# Fitting a nanobody to a tRNA-specific adenosine deaminase

The surface covered by this nanobody consisted of an exposed loop near the target's N-terminus, a helix bearing aromatic and aliphatic side chains, and a neighbouring loop and strand, with lysines along the rim. It belonged to the tRNA-specific adenosine deaminase of an Alphaproteobacteria bacterium.

Target sequence: MFVKVKKYWSKRVEYNMNEYFMKLALDLAKKSFKQNEIPVGCVLVNDKNEIISCASNSMVKNHDPTSHAEIVAIRKACKKLKTTKLLNFSIYTTLEPCLMCESLIISVGIKKIYFGAFSDNVKIHKRKIKNYFSSNNNYEFFGGFKEKECSDLIINALEKKR

Starting nanobody: QVQLQESGGGLVQAGGSLRLSCAVSGSGYTINQTDWYRQAPGKQRELVASLIGDDITIYADSVKGRFTITRDNAKNTVYLQMNSLKPEDTAVYYCHAVAGRKSDRTRAYPYWGQGTQVTVSS

Predicted structure:
Amino acid sequence: MFVKVKKYWSKRVEYNMNEYFMKLALDLAKKSFKQNEIPVGCVLVNDKNEIISCASNSMVKNHDPTSHAEIVAIRKACKKLKTTKLLNFSIYTTLEPCLMCESLIISVGIKKIYFGAFSDNVKIHKRKIKNYFSSNNNYEFFGGFKEKECSDLIINALEKKR
Amino acid sequence: QVQLQESGGGLVQAGGSLRLSCAVSGSGYTINQTDWYRQAPGKQRELVASLIGDDITIYADSVKGRFTITRDNAKNTVYLQMNSLKPEDTAVYYCHAVAGRKSDRTRAYPYWGQGTQVTVSS
């Protein structure tokens, strides 16, 4: 017979909000992996914890080397809000931002950056220059959220393309 | 607190269509994700479809191309359109949401509806 649900589970399980948003970004990355993209997902959240935009890597689909998950998500949010600034926003991405994405994040004023996989650990987009966020006290720049899952997905995608 | 109420279940012939509704009520919460899950007799509850934010959808492989999740913001209602139904789609379907309190930005909580039965006869 069917499972009877007499009570809601509202108070038995809770999520750390940062881990929750990174889980969502990871789900988007898994979707883009199935679409033959480098599997990166991104979620943009305002200061009320509302998701304003989500995106995944779409470089292959769009034939556009700038269509990284972070770029697409920021462009969608700016268009939706009719603005070029995203003050007090947080960005969640499954891979450490590259220099291009870092530059855009800075330009729109996002100061809370959370990421999963470190680029050095998955051997993608080497950085010769120290990350601006990690050398600036005005930024919350933290990696390693769901690091193993985020890293494994990218490594598997790179191995598949070999 | 957030409350979810499913409706629209029933008996339908194989190949038919059905639309489930999930009315979402409650105040003081931000809802970022709404999902449909299902549970067939003797099986574990499985994700069918997710709606993240206002436009990102994810579907289980078993329903992709046949099921569509949508939301009507004016009615605060989430829908699951189920087309080309098969006997293996028979299950109790649950609405699910993840929401945070506007007063507590560090925590998010899952909420479940009570379920609606869908039975697909051959």

Every structure here was predicted, and every verdict on binding was computed from those models rather than measured. Residues are numbered sequentially along each chain, without an antibody scheme. Each variant was made by changing the best nanobody so far, which we will call the incumbent.

## T30N and P110Y

We begin with T30N in CDR1 and P110Y in CDR3, for which predicted affinity was far lower. Thr30 had rested against target Glu50, and Pro110 against target Val13 and Tyr15. The variant could not be placed reliably, leaving no new contacts to interpret, and the starting design stayed.

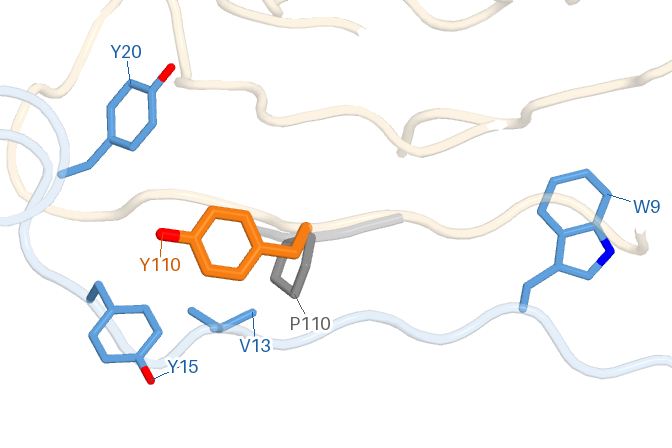
P110Y, with the old side chain in gray, the new one in orange, and target Trp9, Val13, Tyr15 and Tyr20 in blue. Only one of the repeated predictions is pictured each time, with dashes for its possible hydrogen bonds; the text follows the consensus of the predictions, so the two can differ.

## Q33T and I56W

With Q33T in CDR1 and I56W in CDR2, the modelled interface improved. Thr33 kept glutamine's hydrogen bond to target Tyr20 and added packing against target Leu24, as suits a side chain with both a hydroxyl and a methyl. Trp56 retained target Leu28 and Cys54 while spreading onto Lys31, Ala55 and Ser56. Either change could have helped, and both were carried forward.

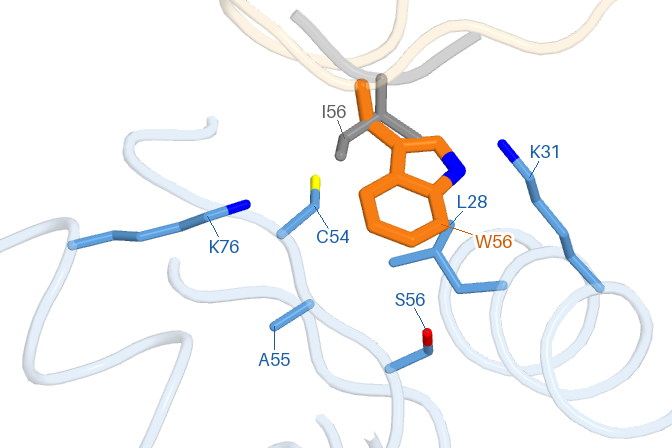
I56W beside target Leu28, Lys31, Cys54, Ala55 and Ser56.

## Y109R

On its own, Y109R in CDR3 was predicted to be deleterious. Tyr109 had lain against target Arg12 and Glu14. Arginine formed a salt bridge with that glutamate but left Arg12, and binder Arg107 lost its packing on the same glutamate. The new charge pair perhaps failed to repay the lost packing, and tyrosine stayed.

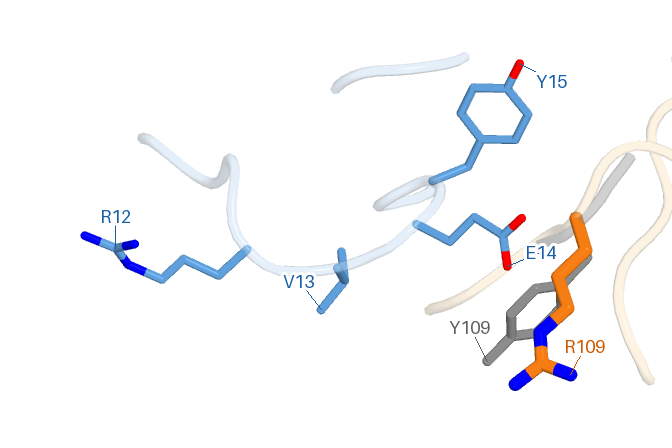
Y109R with target Arg12, Val13, Glu14 and Tyr15.

## Y109P and P110N

The adjacent changes Y109P and P110N were expected to reduce affinity sharply and were dropped. The original pair had covered the target loop from Arg12 to Tyr15. No trustworthy binding arrangement emerged, though shifting a proline by one position could plausibly have distorted CDR3.

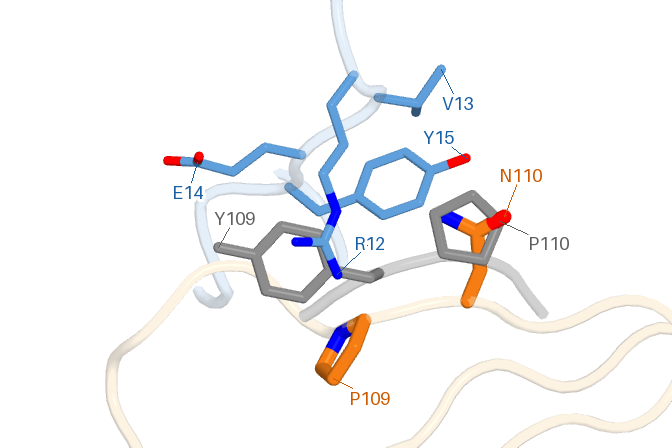
Y109P and P110N laid onto the incumbent's pose, near target Arg12 through Tyr15.

## I52L and T106N

Predicted affinity was lower with I52L in CDR2 and T106N in CDR3, so the incumbent stood. Yet Leu52 still touched target Leu24 and Cys54, and Asn106 preserved the backbone hydrogen bond with target Met17. The contacts did not explain the decline.

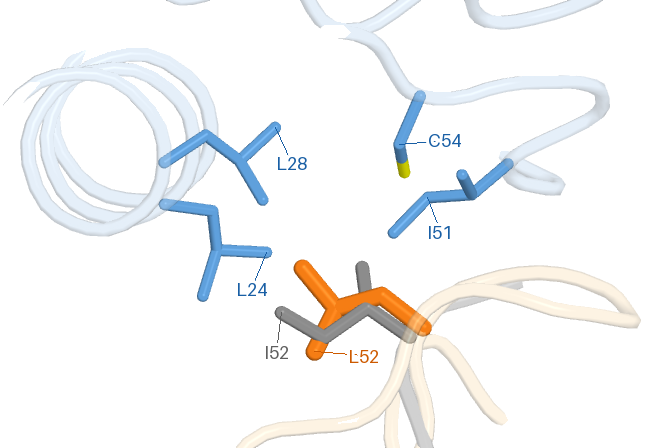
I52L among target Leu24, Leu28, Ile51 and Cys54.

## I52E and R107S

Under I52E and R107S, the modelled interface deteriorated badly, and neither was kept. Ile52 had packed against target Leu24 and Cys54, while Arg107 had formed a salt bridge with target Glu14. The variant's placement was uncertain, but putting a charge on a nonpolar patch and removing a charge pair were both plausible costs.

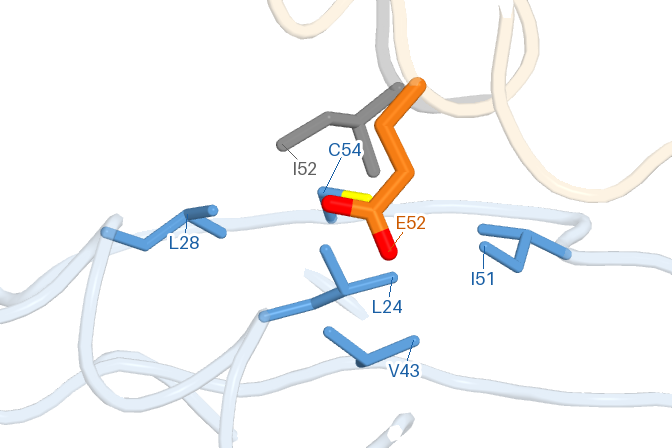
I52E laid onto the incumbent's pose, near target Leu24, Leu28, Ile51 and Cys54.

## V98T and A108T

V98T and A108T, both in CDR3, were predicted to be strongly deleterious and were discarded. Val98 had sat against target Tyr15 and Tyr20. Ala108 had touched target Met17 and bonded backbone to backbone with target Tyr15. Without a dependable model, we can only suspect that the added polarity or bulk fitted poorly here.

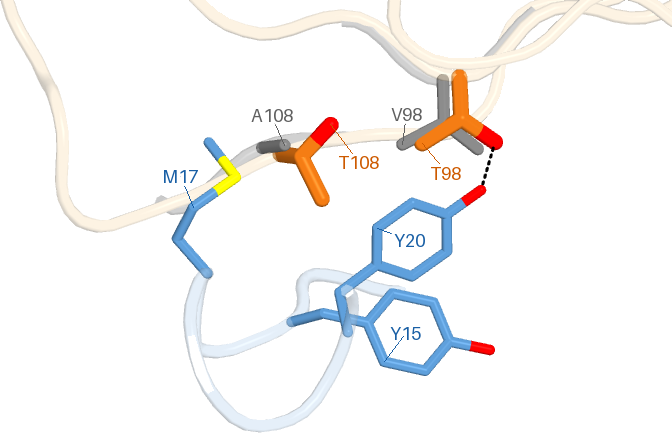
V98T and A108T with target Tyr15, Met17 and Tyr20.

## R107K and A108P

Combining R107K with A108P was expected to reduce affinity. Lys107 lost the salt bridge to target Glu14 and merely grazed target Met17. Pro108 packed against target Asn16, Met17 and Tyr20, but proline has no amide hydrogen, and the backbone bond to target Tyr15 disappeared. Either loss may have mattered, and the incumbent remained.

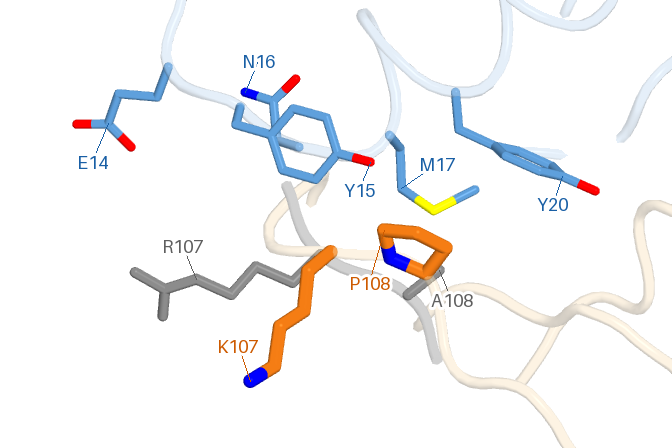
R107K and A108P beside target Glu14, Tyr15, Asn16, Met17 and Tyr20.

## N32S and D54N

N32S in CDR1 and D54N in CDR2 were together predicted to be neutral. Asn32 had touched target Phe21 and bonded to the backbone of target Asn49, whereas serine only brushed the surface. Asn54 gave up the salt bridge to target Lys80. A new hydrogen bond from binder Tyr109 to target Glu14 may have compensated in part. Neither change was adopted.

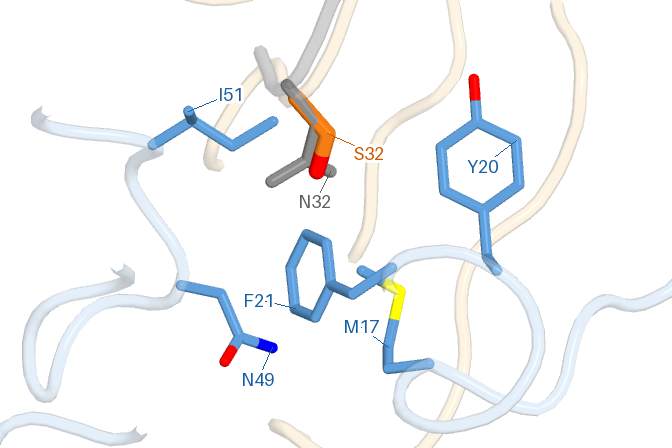
N32S near target Met17, Tyr20, Phe21, Asn49 and Ile51.

## W56T

The single change W56T was expected to enhance affinity, and it entered the incumbent. Of tryptophan's broad footprint, threonine kept only target Cys54. Nearby, however, binder Asp55 gained a salt bridge to target Lys80, and binder Ile58 reached target Leu28. The smaller side chain may have let the rest of CDR2 settle more favorably.

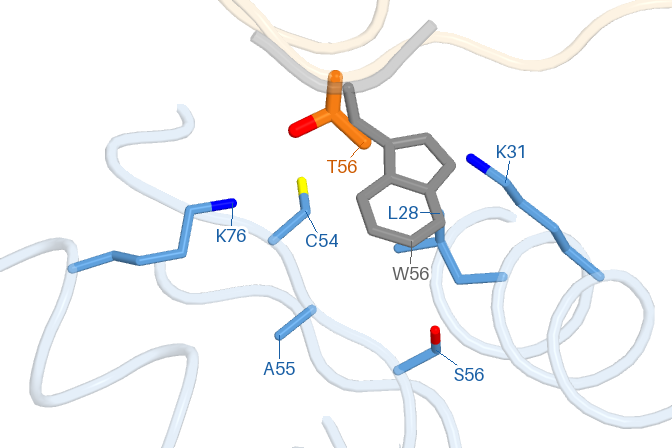
W56T with target Leu28, Lys31, Cys54, Ala55 and Ser56.

## T56E and T106S

T56E with T106S left predicted affinity about the same, and both threonines stayed. Glu56 added packing and salt bridges to target Lys31 and Lys76, while Ser106 held the backbone bond to target Met17. Meanwhile, binder Ile58 left target Leu28, and binder Asp55 switched from target Lys80 to Lys76. The gains and losses may have cancelled.

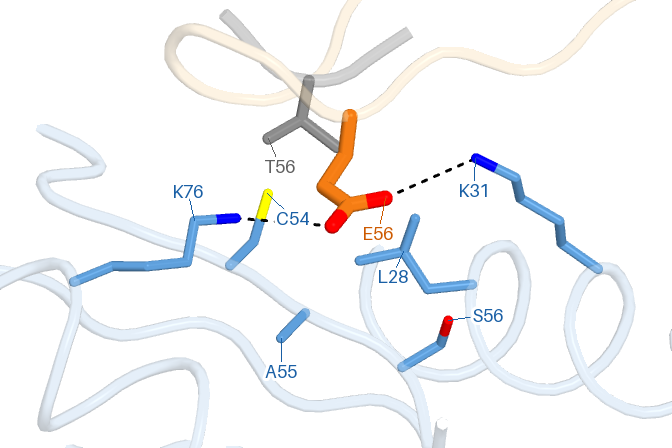
T56E among target Leu28, Lys31, Cys54 and Lys76.

## T106I and P110V

The modelled interface deteriorated with T106I and P110V, which were set aside. Ile106 kept the backbone bond to target Met17. Val110 packed against target Val13 and Tyr15 as proline had, even adding a backbone bond to the former. These contacts offered no explanation, though proline's rigidity may have been useful.

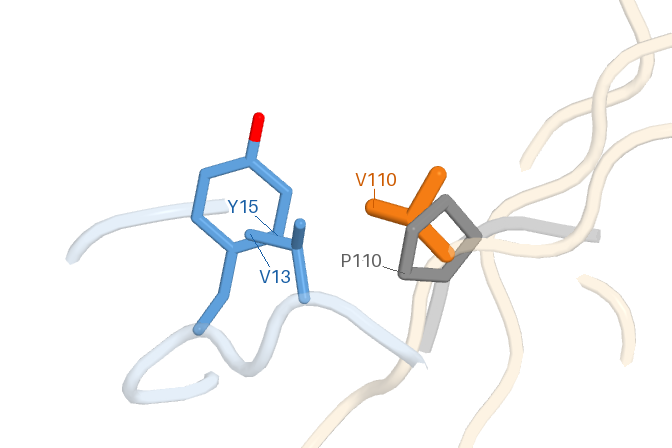
P110V beside target Val13 and Tyr15.

## N32F and T33M

For the CDR1 changes N32F and T33M, predicted affinity was much lower, and the incumbent held. Phe32 traded the hydrogen bond to target Asn49 for packing against that residue and target Met17, Tyr20 and Phe21. Met33 kept threonine's packing but lost its hydrogen bond to target Tyr20. The missing bonds, or the combined bulk, might have been responsible.

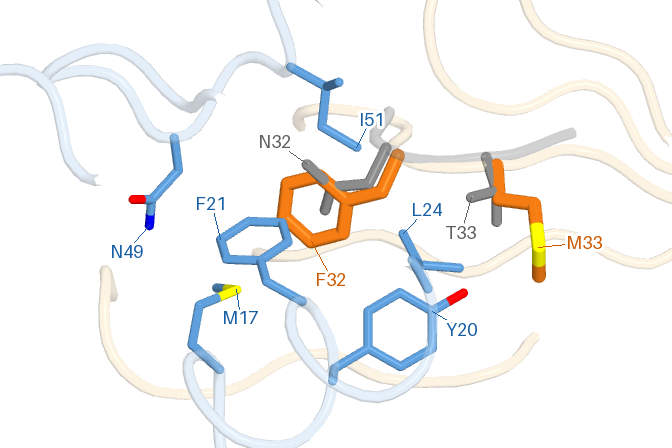
N32F and T33M with target Met17, Tyr20, Phe21, Leu24 and Asn49.

## V98L and A108G

A large reduction in affinity was expected from V98L and A108G, so neither went forward. Leu98 added target Met17 to valine's contacts, while Gly108 lost that methionine but retained the backbone bond to target Tyr15. Leucine may have crowded the site, or glycine may have loosened the loop.

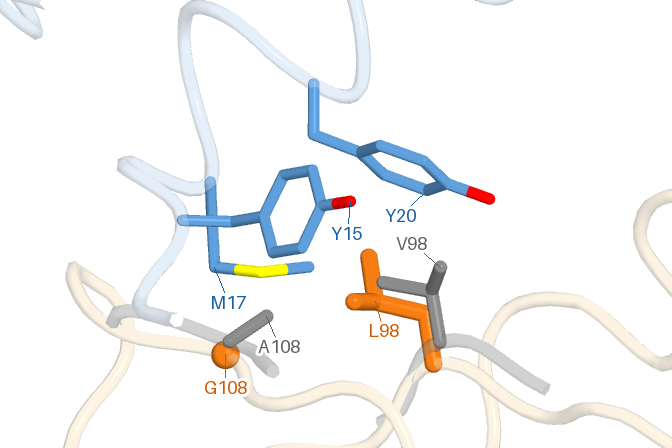
V98L and A108G near target Tyr15, Met17 and Tyr20.

## N32L and Y109H

N32L and Y109H were predicted to be beneficial, and this variant became the incumbent. Leu32 exchanged the hydrogen bond to target Asn49 for packing against target Met17, Tyr20 and Phe21, a largely nonpolar patch suited to leucine. His109 still touched target Glu14, but lost the hydrogen bond to it and the contact with target Arg12. Leucine's packing was a plausible cause, although neither change was tested alone.

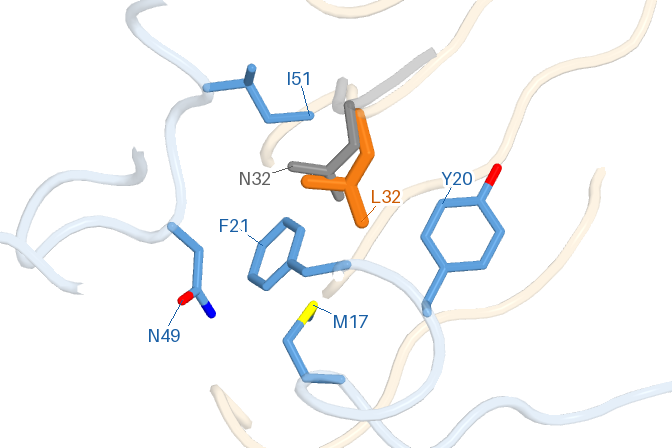
N32L among target Met17, Tyr20, Phe21, Asn49 and Ile51.

## R105Q

The modelled interface was essentially unchanged by R105Q in CDR3. Glutamine bonded to the backbone of target Asp47 as arginine had, and its own backbone still bonded to target Asn49. The positive charge therefore seemed dispensable, though arginine stayed.

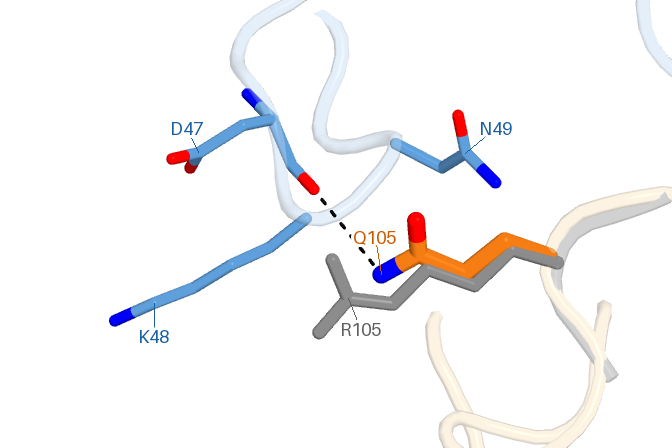
R105Q beside target Asp47, Lys48 and Asn49.

## T33Q and H109Y

T33Q and H109Y restored two starting residues, and predicted affinity was lower. Gln33 kept the hydrogen bond to target Tyr20 but lost packing against that ring and target Leu24, while Tyr109 regained its hydrogen bond to target Glu14. CDR2 also lost contact with target Leu28 and Ile51. Lost packing may have outweighed the recovered bond, and the incumbent stood.

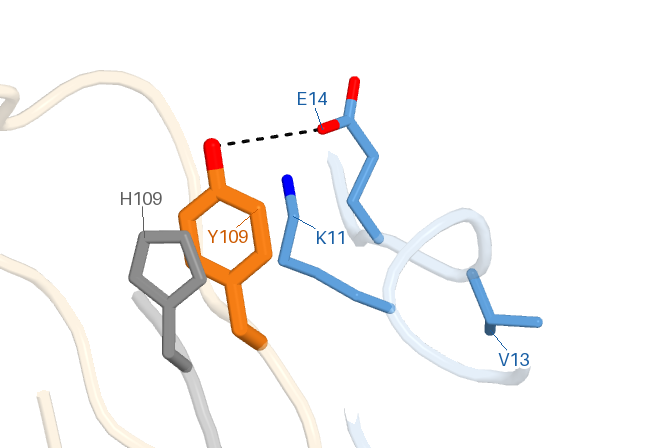
H109Y with target Lys11, Val13 and Glu14.

## N32L, Q33T, I56T and Y109H together

The best design overall carried N32L, Q33T, I56T and Y109H. Its interface was modelled with confidence, and its predicted affinity was far higher than that of the starting nanobody.

Final sequence: QVQLQESGGGLVQAGGSLRLSCAVSGSGYTILTTDWYRQAPGKQRELVASLIGDDTTIYADSVKGRFTITRDNAKNTVYLQMNSLKPEDTAVYYCHAVAGRKSDRTRAHPYWGQGTQVTVSS

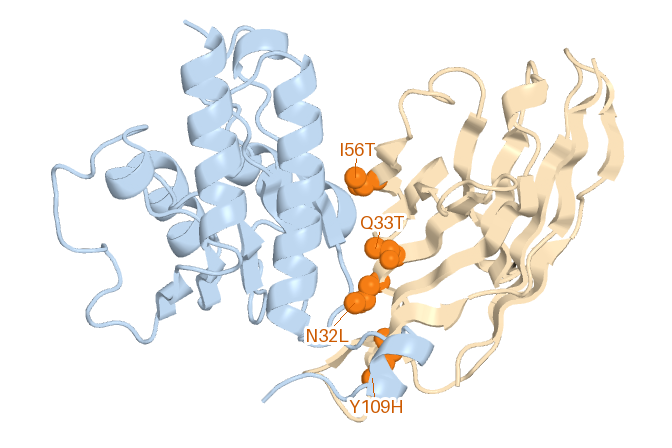
The final complex, with the target in pale blue, the binder in pale orange, and side chains that differ from the start as orange spheres.

So what did this target want from a binder? Against its helical patch of Met17, Tyr20, Phe21 and Leu24, the predictions favored moderately sized side chains that pack well: binder Leu32, Ile52 and Val98, with Thr33 also bonding to target Tyr20. Along the target loop, they favored backbone hydrogen bonds from binder Thr106 and the small Ala108, Arg107 and His109 against target Glu14, and proline at binder position 110.

In CDR2, the models preferred compact threonine to tryptophan at 56, with neighbouring aspartates facing target Lys80. They tolerated glutamate at binder position 56 and glutamine at 105.

They disfavored arginine at binder position 109. With less certainty, because these changes came in pairs, they also argued against charge at 52, bulky residues at both 32 and 33, and replacing Val98, Arg107, Ala108 or Pro110.